Q: The target is a CARDB domain-containing protein from an unclassified Verrucomicrobium, possibly just one domain of it.

Target sequence: MATSDTLLRWRIPLTLLVCAISIFAFLRRPDTTPVDFAVELRLSSTSVSPGQVVVPELELRNAGTNAARHRETTIRLYINGERWLEEPLHLPEPGRTETLTRGAGWSAPAPGSYEFRLVVDEAKRLHDTNRGNNSVTQTVTVTAPGQ

Starting minibinder: MSKRFKDLYELYAKGKLTDQDIVDLFAKLESKEEVQEASELVYEVLSSRLEEEPEITVSEDEIRLETPDGTERAILRKRKGEATVNFIKYTDNQ

Predicted structure:
């Protein structure tokens, strides 16, 4: 069994272990800080012919007062329900607005109506206090070229 | 400068290299060594889109250019054989 002198010699390793555990637990704690993110979608055109390119411009704004720079979320653009863009983002600072464009736009396929739906934090990984501004939808009409 | 990319360098010099050409190049690369070999061309092409000289970060599936103040980024990324290039910049919301 340990004597009191032996217990005193284990003080240093035990203190280091406690410090290491405490640092690890601090670094791993969840960040539940409330945030508020808003999106807007700008399209280069909403009426095109097959083969023409539409360039979406995705805008992300931190509309709240809190940053969540240690947390990521995902911005997604769906076209007729198919995921066309997905990008992980670190969130912007409060009051900052950032714009994302994809270098190769959307080439219009067959004639028809195409729903562009932009959404941020769809998996609800963050404590967003206003989800009414987390998505936006616009429609692009593709028509065969006239004679 | 590798012979492998000679045609792309020629297109760039003529002002005819497109974002899709860079995306298509990146999608074909299979190792970090290949990505590093291509990174000089990618830097020359993408850095011209940014207002300040960016810092480059290279991994097997991502080339990231970011200006020192963090206001502009160009990210070339691939997943499952598909690649994209995205440009992210500060927009003053006044």
């Amino acid at each position: 069994m340990a004597t009191s002198d032996t217990l005193l010699r284990w003080r240093i390793p035990l203190t280091l272990l406690v410090c290491a555990i405490s640092i690890f637990a601090f670094l791993r704690r969840p960040d539940t800080t409330p945030v508020d993110f808003a999106v807007e979608l700008r399209l280069s055109s909403t009426s095109v012919s097959p083969g023409q390119v539409v360039v979406p411009e995705l805008e992300l704004r931190n509309a709240g007062t809190n940053a969540a720079r240690h947390r990521e979320t995902t911005i997604r653009l769906y076209i007729n329900g198919e995921r066309w863009l997905e990008e992980p983002l670190h969130l912007p600072e409060p009051g900052r607005t950032e714009t994302l464009t994809r270098g190769a736009g959307w080439s219009a396929p067959a004639p028809g109506s195409y729903e562009f739906r932009l959404v941020v934090d769809e998996a609800k990984r963050l404590h967003d206090t206003n989800r009414g501004n987390n998505s936006v939808t616009q429609t692009v009409t593709v028509t065969a070229p006239g004679q | 400068m590798s012979k492998r990319f000679k045609d792309l360098y020629e297109l760039y010099a003529k002002g005819k290299l497109t974002d899709q050409d860079i995306v298509d190049l990146f999608a074909k690369l299979e190792s970090k060594e290949e990505v590093q070999e291509a990174s000089e061309l990618v830097y020359e092409v993408l850095s011209s889109r940014l207002e300040e000289e960016p810092e480059i970060t290279v991994s097997e599936d991502e080339i990231r250019l970011e200006t020192p103040d963090g206001t502009e980024r160009a990210i070339l990324r691939k997943r499952k054989g598909e690649a994209t290039v995205n440009f992210i910049k500060y927009t003053d919301n006044q």

A: Every structure here, and every gain or loss in binding, is computed rather than measured.

Q: In the first round, would T91L be a step backward for this binder?

A: No, it is a predicted step forward, and becomes the incumbent. Position 91, on the binder's fourth strand, keeps its backbone hydrogen bond with target T97. Leucine has no hydroxyl, and threonine's hydrogen bond to target T99 goes, along with its packing on T97. Elsewhere, binder R79 gains a hydrogen bond to the backbone of target E86, and binder Y90 settles against target P92, while binder R77 leaves target P88. Any benefit may therefore be indirect.

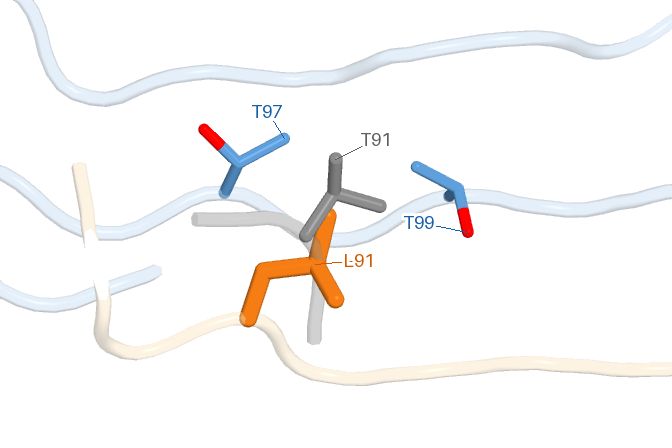
T91L beside target T97 and T99, with the old side chain in gray, the new one in orange and target residues in blue. In every panel, a dashed line is a polar contact in that particular model; the text follows the consensus of the predictions, so the two can differ.

Q: Should N86D be avoided?

A: On this incumbent, yes: predicted binding drops sharply, and no reliable bound structure emerges. Binder N86, on the fourth strand, hydrogen-bonds to target E87 and rests against L100. Aspartate has a similar shape, but swaps an amide donor for a negative charge, which may be hard to accommodate near that glutamate in this setting.

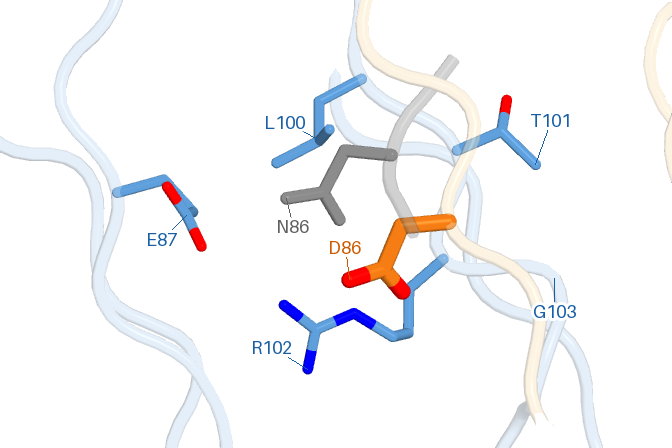
N86D with target E87, L100, T101, R102 and G103.

Q: Can the R73I+L91R+Q94N variant out-bind the incumbent?

A: No, it falls far short in the prediction, with no trustworthy placement on the target. Isoleucine cannot make the salt bridge from binder R73, on the third strand, to target E98. Arginine brings a long, charged side chain to position 91, while Q94, at the binder's tail, only grazes target G95. None of these edits can be blamed individually.

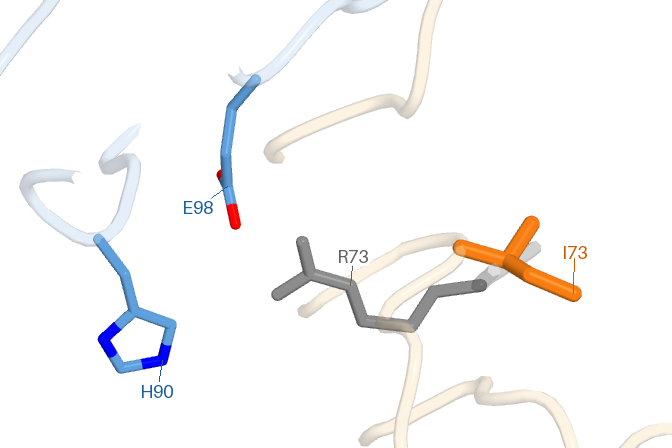
R73I near target H90 and E98, with the variant laid onto the earlier design's pose.

Q: Would F87V set the binder back?

A: Yes, predicted binding worsens greatly, and the binding mode becomes uncertain. Binder F87, on the fourth strand, pairs its backbone with target T101 and lies against G103. Glycine has no side chain, leaving room for a broad ring to approach the target's backbone. Valine suits a strand, but is probably too short to cover that surface.

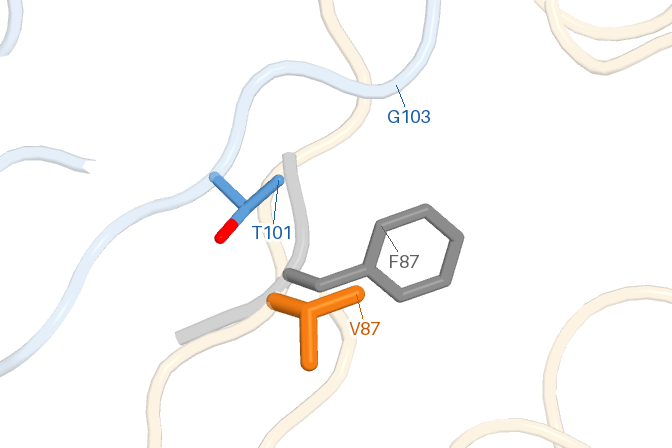
F87V with target T101 and G103.

Q: Is K89H an edit to avoid?

A: Yes, binding is expected to drop. Binder K89, further along the same strand, pairs with target T99 through the backbone. Histidine keeps that pairing, and its backbone adds a hydrogen bond to T99. Binder N93 also gains one to target T97, but binder R79 loses its bond to the backbone of target E86. These contacts don't clearly explain the decline; lysine's charge or flexibility may matter.

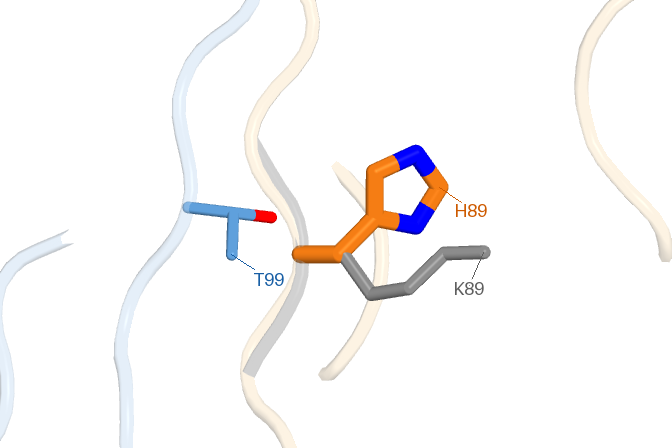
K89H beside target T99.

Q: Can R77Y+F87L+Q94V bind better than the incumbent?

A: No, the prediction puts it far behind, without a dependable complex. Tyrosine cannot reproduce the salt bridge between binder R77, on the third strand, and target E87. Leucine removes the ring that lies on target G103, and valine replaces the tail glutamine that brushes target G95. The result agrees with F87V, but does not isolate position 87.

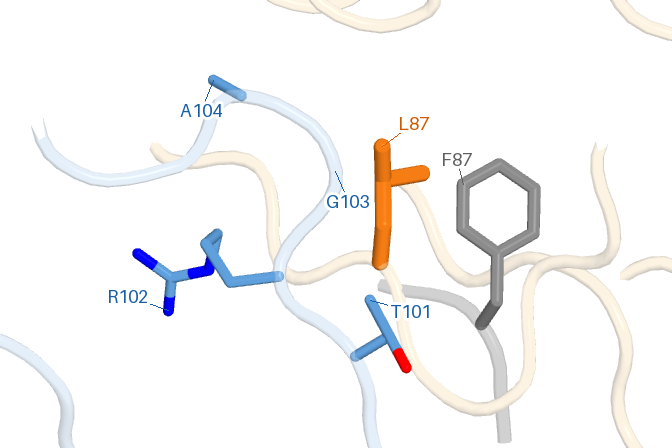
F87L near target T101, R102, G103 and A104, with the variant laid onto the earlier design's pose.

Q: Would K89Y be a step backward?

A: Yes, a large one in the model, which finds no convincing way to dock it. Lysine's contact with target T99 is through the backbone, which tyrosine could in principle supply too. Since histidine also loses, I infer that this position prefers a flexible, positive side chain to a ring.

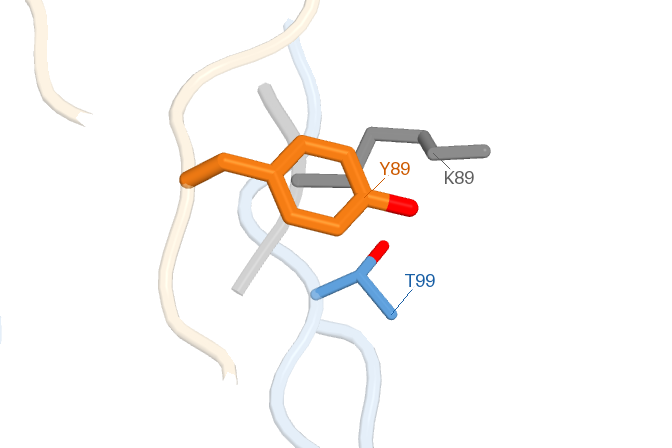
K89Y beside target T99.

Q: Should R79V be avoided?

A: Yes, predicted binding falls. In the incumbent, R79 reaches from the binder's third strand to form a salt bridge with target E87 and a hydrogen bond to the E86 backbone. Short, nonpolar valine makes no lasting contact with the target. Binder L91 gains packing on target T99, but in this background that apparently does not compensate.

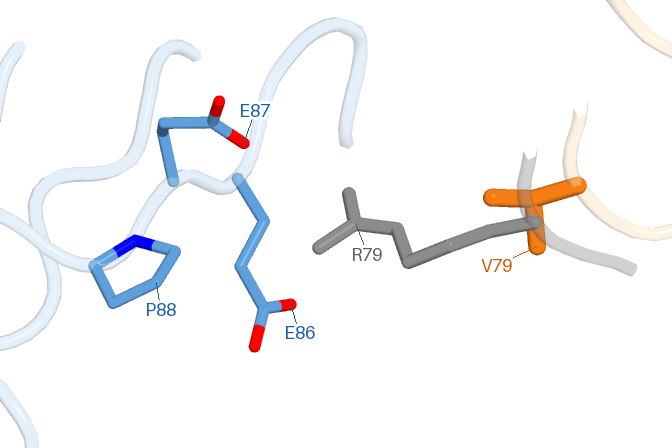
R79V with target E86, E87 and P88.

Q: Can the T84I variant out-bind the incumbent?

A: No, it is predicted to fall well short, and its position on the target is unresolved. Binder T84, early in the fourth strand, sits against target R102. Isoleucine keeps threonine's branching but is larger and lacks the hydroxyl, which may suit this charged neighborhood poorly.

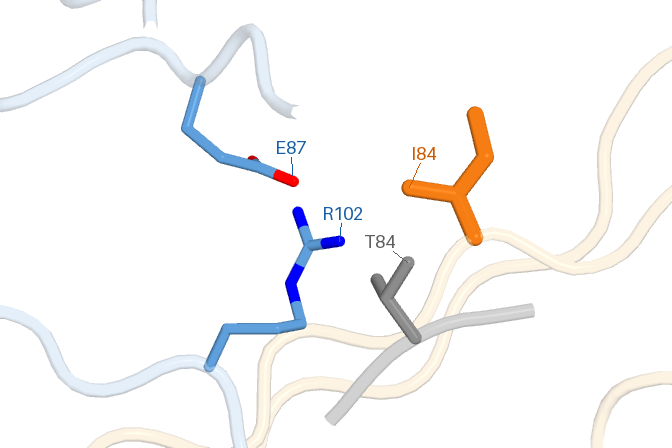
T84I near target E87 and R102, with the variant laid onto the earlier design's pose.

Q: Would T84D be a step backward?

A: Yes, modelled binding worsens steeply, again with no credible bound arrangement. Aspartate could in principle pair with target R102, but it favors strands less than threonine does, and target E87 is in the vicinity. Taken with T84I, this suggests that the site wants something small, polar and uncharged.

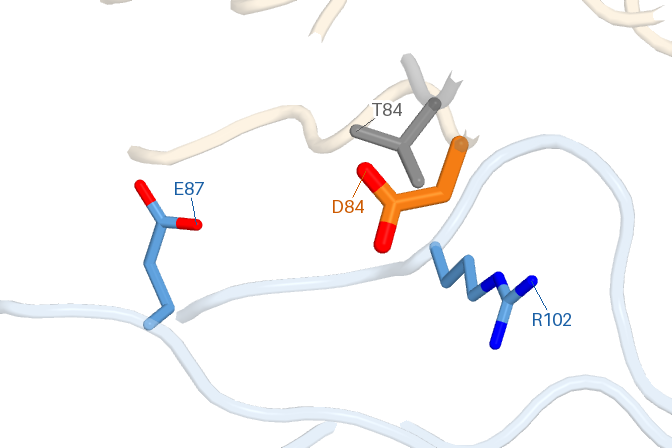
T84D with target E87 and R102.

Q: Should N86H+F87R+L91F be avoided?

A: Yes, expected binding plunges, and no complex can be trusted. All these edits lie on the binder strand that pairs with the target. Histidine replaces the amide bonded to target E87, arginine replaces the ring on target G103, and phenylalanine adds bulk opposite target T97. Losing F87 again is suspect, but the effects cannot be separated.

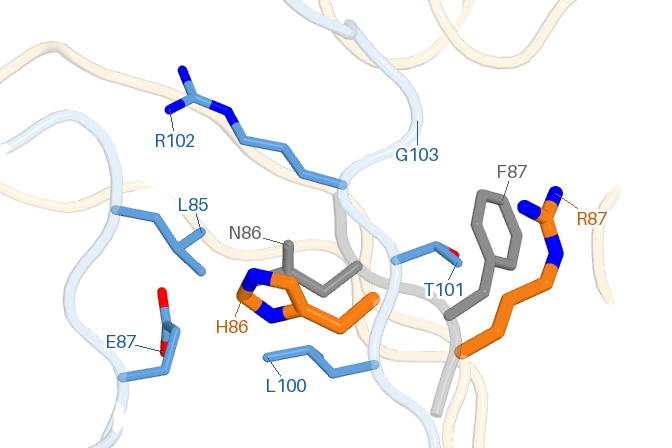
N86H+F87R with target L85, E87, L100, T101, R102 and G103.

Q: Can R79H+E82K out-bind the incumbent?

A: Yes, it is predicted to, and it becomes the new incumbent. Histidine gives up R79's bonds to target E86 and E87, while position 82, at the start of the binder's fourth strand, has no persistent target contact before or after. Direct contacts thus don't explain the gain. Turning an acid into a lysine might help near the target's glutamates, but neither edit is tested alone.

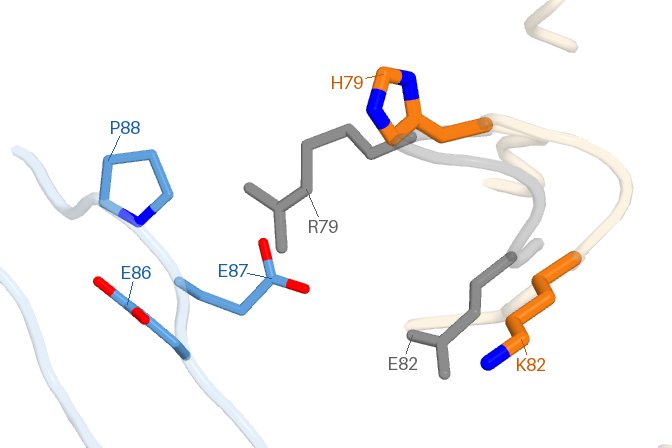
R79H+E82K with target E86, E87 and P88.

Q: Would N86D+Y90F be a step backward?

A: Yes, predicted binding is far worse. Binder N86 now rests on target L100 and hydrogen-bonds to R102; aspartate packs and forms a salt bridge with R102 but leaves L100. On the same binder strand, position 90 loses its hydroxyl and shifts its packing from target R96 and E98 to L89 and E98. The salt bridge from binder R73 to target E98 also disappears. A new charge pair is evidently no guarantee, though either edit could be responsible.

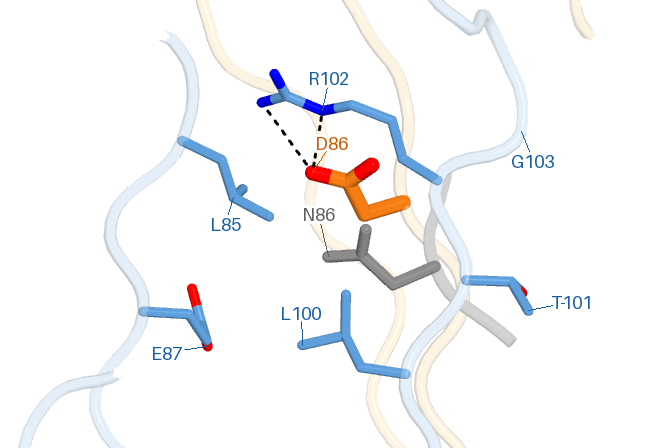
N86D with target L85, E87, L100, T101, R102 and G103.

Q: Should L91T, which restores the starting residue, be avoided?

A: No, it boosts predicted binding and is carried forward. The backbone bond with target T97 persists, and binder N93 gains a hydrogen bond to the backbone of target N62. The opposite edit won in the first round, so the preference seems to depend on the rest of the binder, perhaps through how its tail settles.

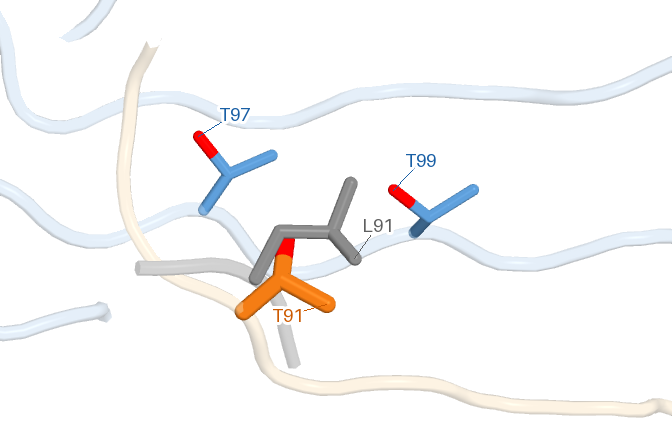
L91T beside target T97 and T99.

Q: Can R73F+H79R+N86D out-bind the incumbent?

A: Yes, it can, according to the prediction, and it takes over. Phenylalanine abandons R73's salt bridge to target E98 and hydrogen bond to H90, making no stable target contact itself. Binder Y90 now hydrogen-bonds to E98, letting go of target P92, E93 and R96. The restored R79 forms a salt bridge with target E87.

Binder D86 trades asparagine's hydrogen bonds to target E87 and R102 for a salt bridge with R102, and packs on both L100 and R102. It still sits close to the like-charged E87. Binder R77 and R79 may offset that repulsion, but both are also present when N86D loses alone, so the wider context, perhaps K82 or F73, must matter. No single edit earns the credit.

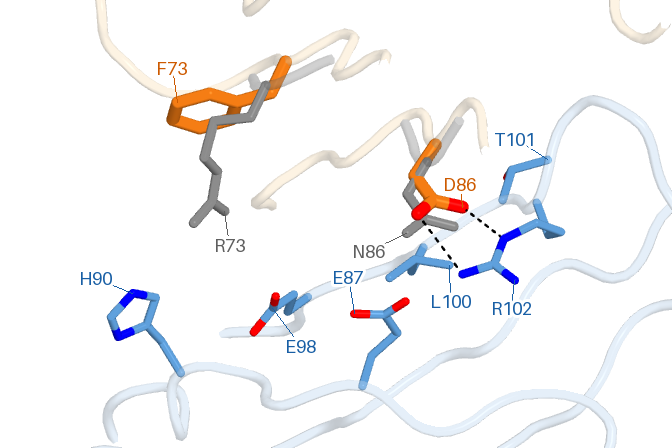
N86D+R73F with target E87, H90, E98, L100, T101 and R102.

Q: Which design is best overall?

A: That last one, which differs from the start by R73F+E82K+N86D. It is predicted to bind far better than the starting design, with a confidently modelled interface.

Final sequence: MSKRFKDLYELYAKGKLTDQDIVDLFAKLESKEEVQEASELVYEVLSSRLEEEPEITVSEDEIRLETPDGTEFAILRKRKGKATVDFIKYTDNQ

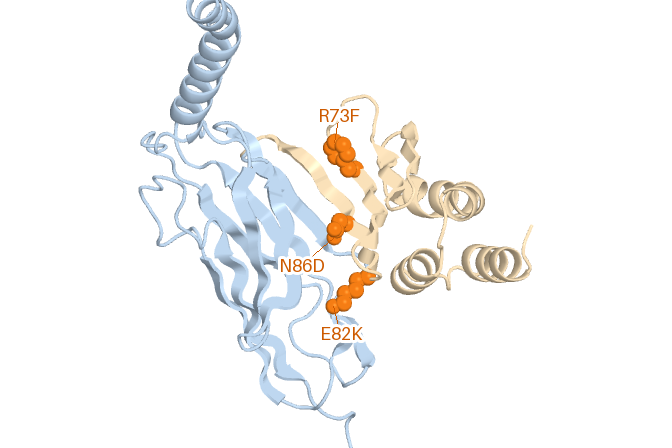
The whole final complex, with the target in pale blue, the binder in pale orange and side chains that differ from the start as orange spheres.

Q: What does this target want from a binder?

A: The predictions favor a strand that pairs along its own: binder V85, F87, K89 and T91 make backbone hydrogen bonds with target G103, T101, T99 and T97. On that strand, they favor small, neutral threonine at 84, an aromatic ring at 87 and flexible lysine at 89. Binder I88 supplies hydrophobic packing on target L100 and E98, and Y90 offers E98 both a ring and a hydrogen bond.

Around this core, the best model matches charges: binder R77 and R79 with target E87, binder D86 with target R102, and binder D92 with target R96. Binder N93 anchors the tail around target R61, N62 and G95 to T97, while D19 and Q20, on the binder's second helix, rest against the target's G103–A104 loop.

The predictions argue against shrinking F87, placing histidine or tyrosine at 89, putting isoleucine or aspartate at 84, and replacing R79 with valine alone. Aspartate at 86 and the choice between threonine and leucine at 91 depend on context, so each is best judged together with the rest of the design.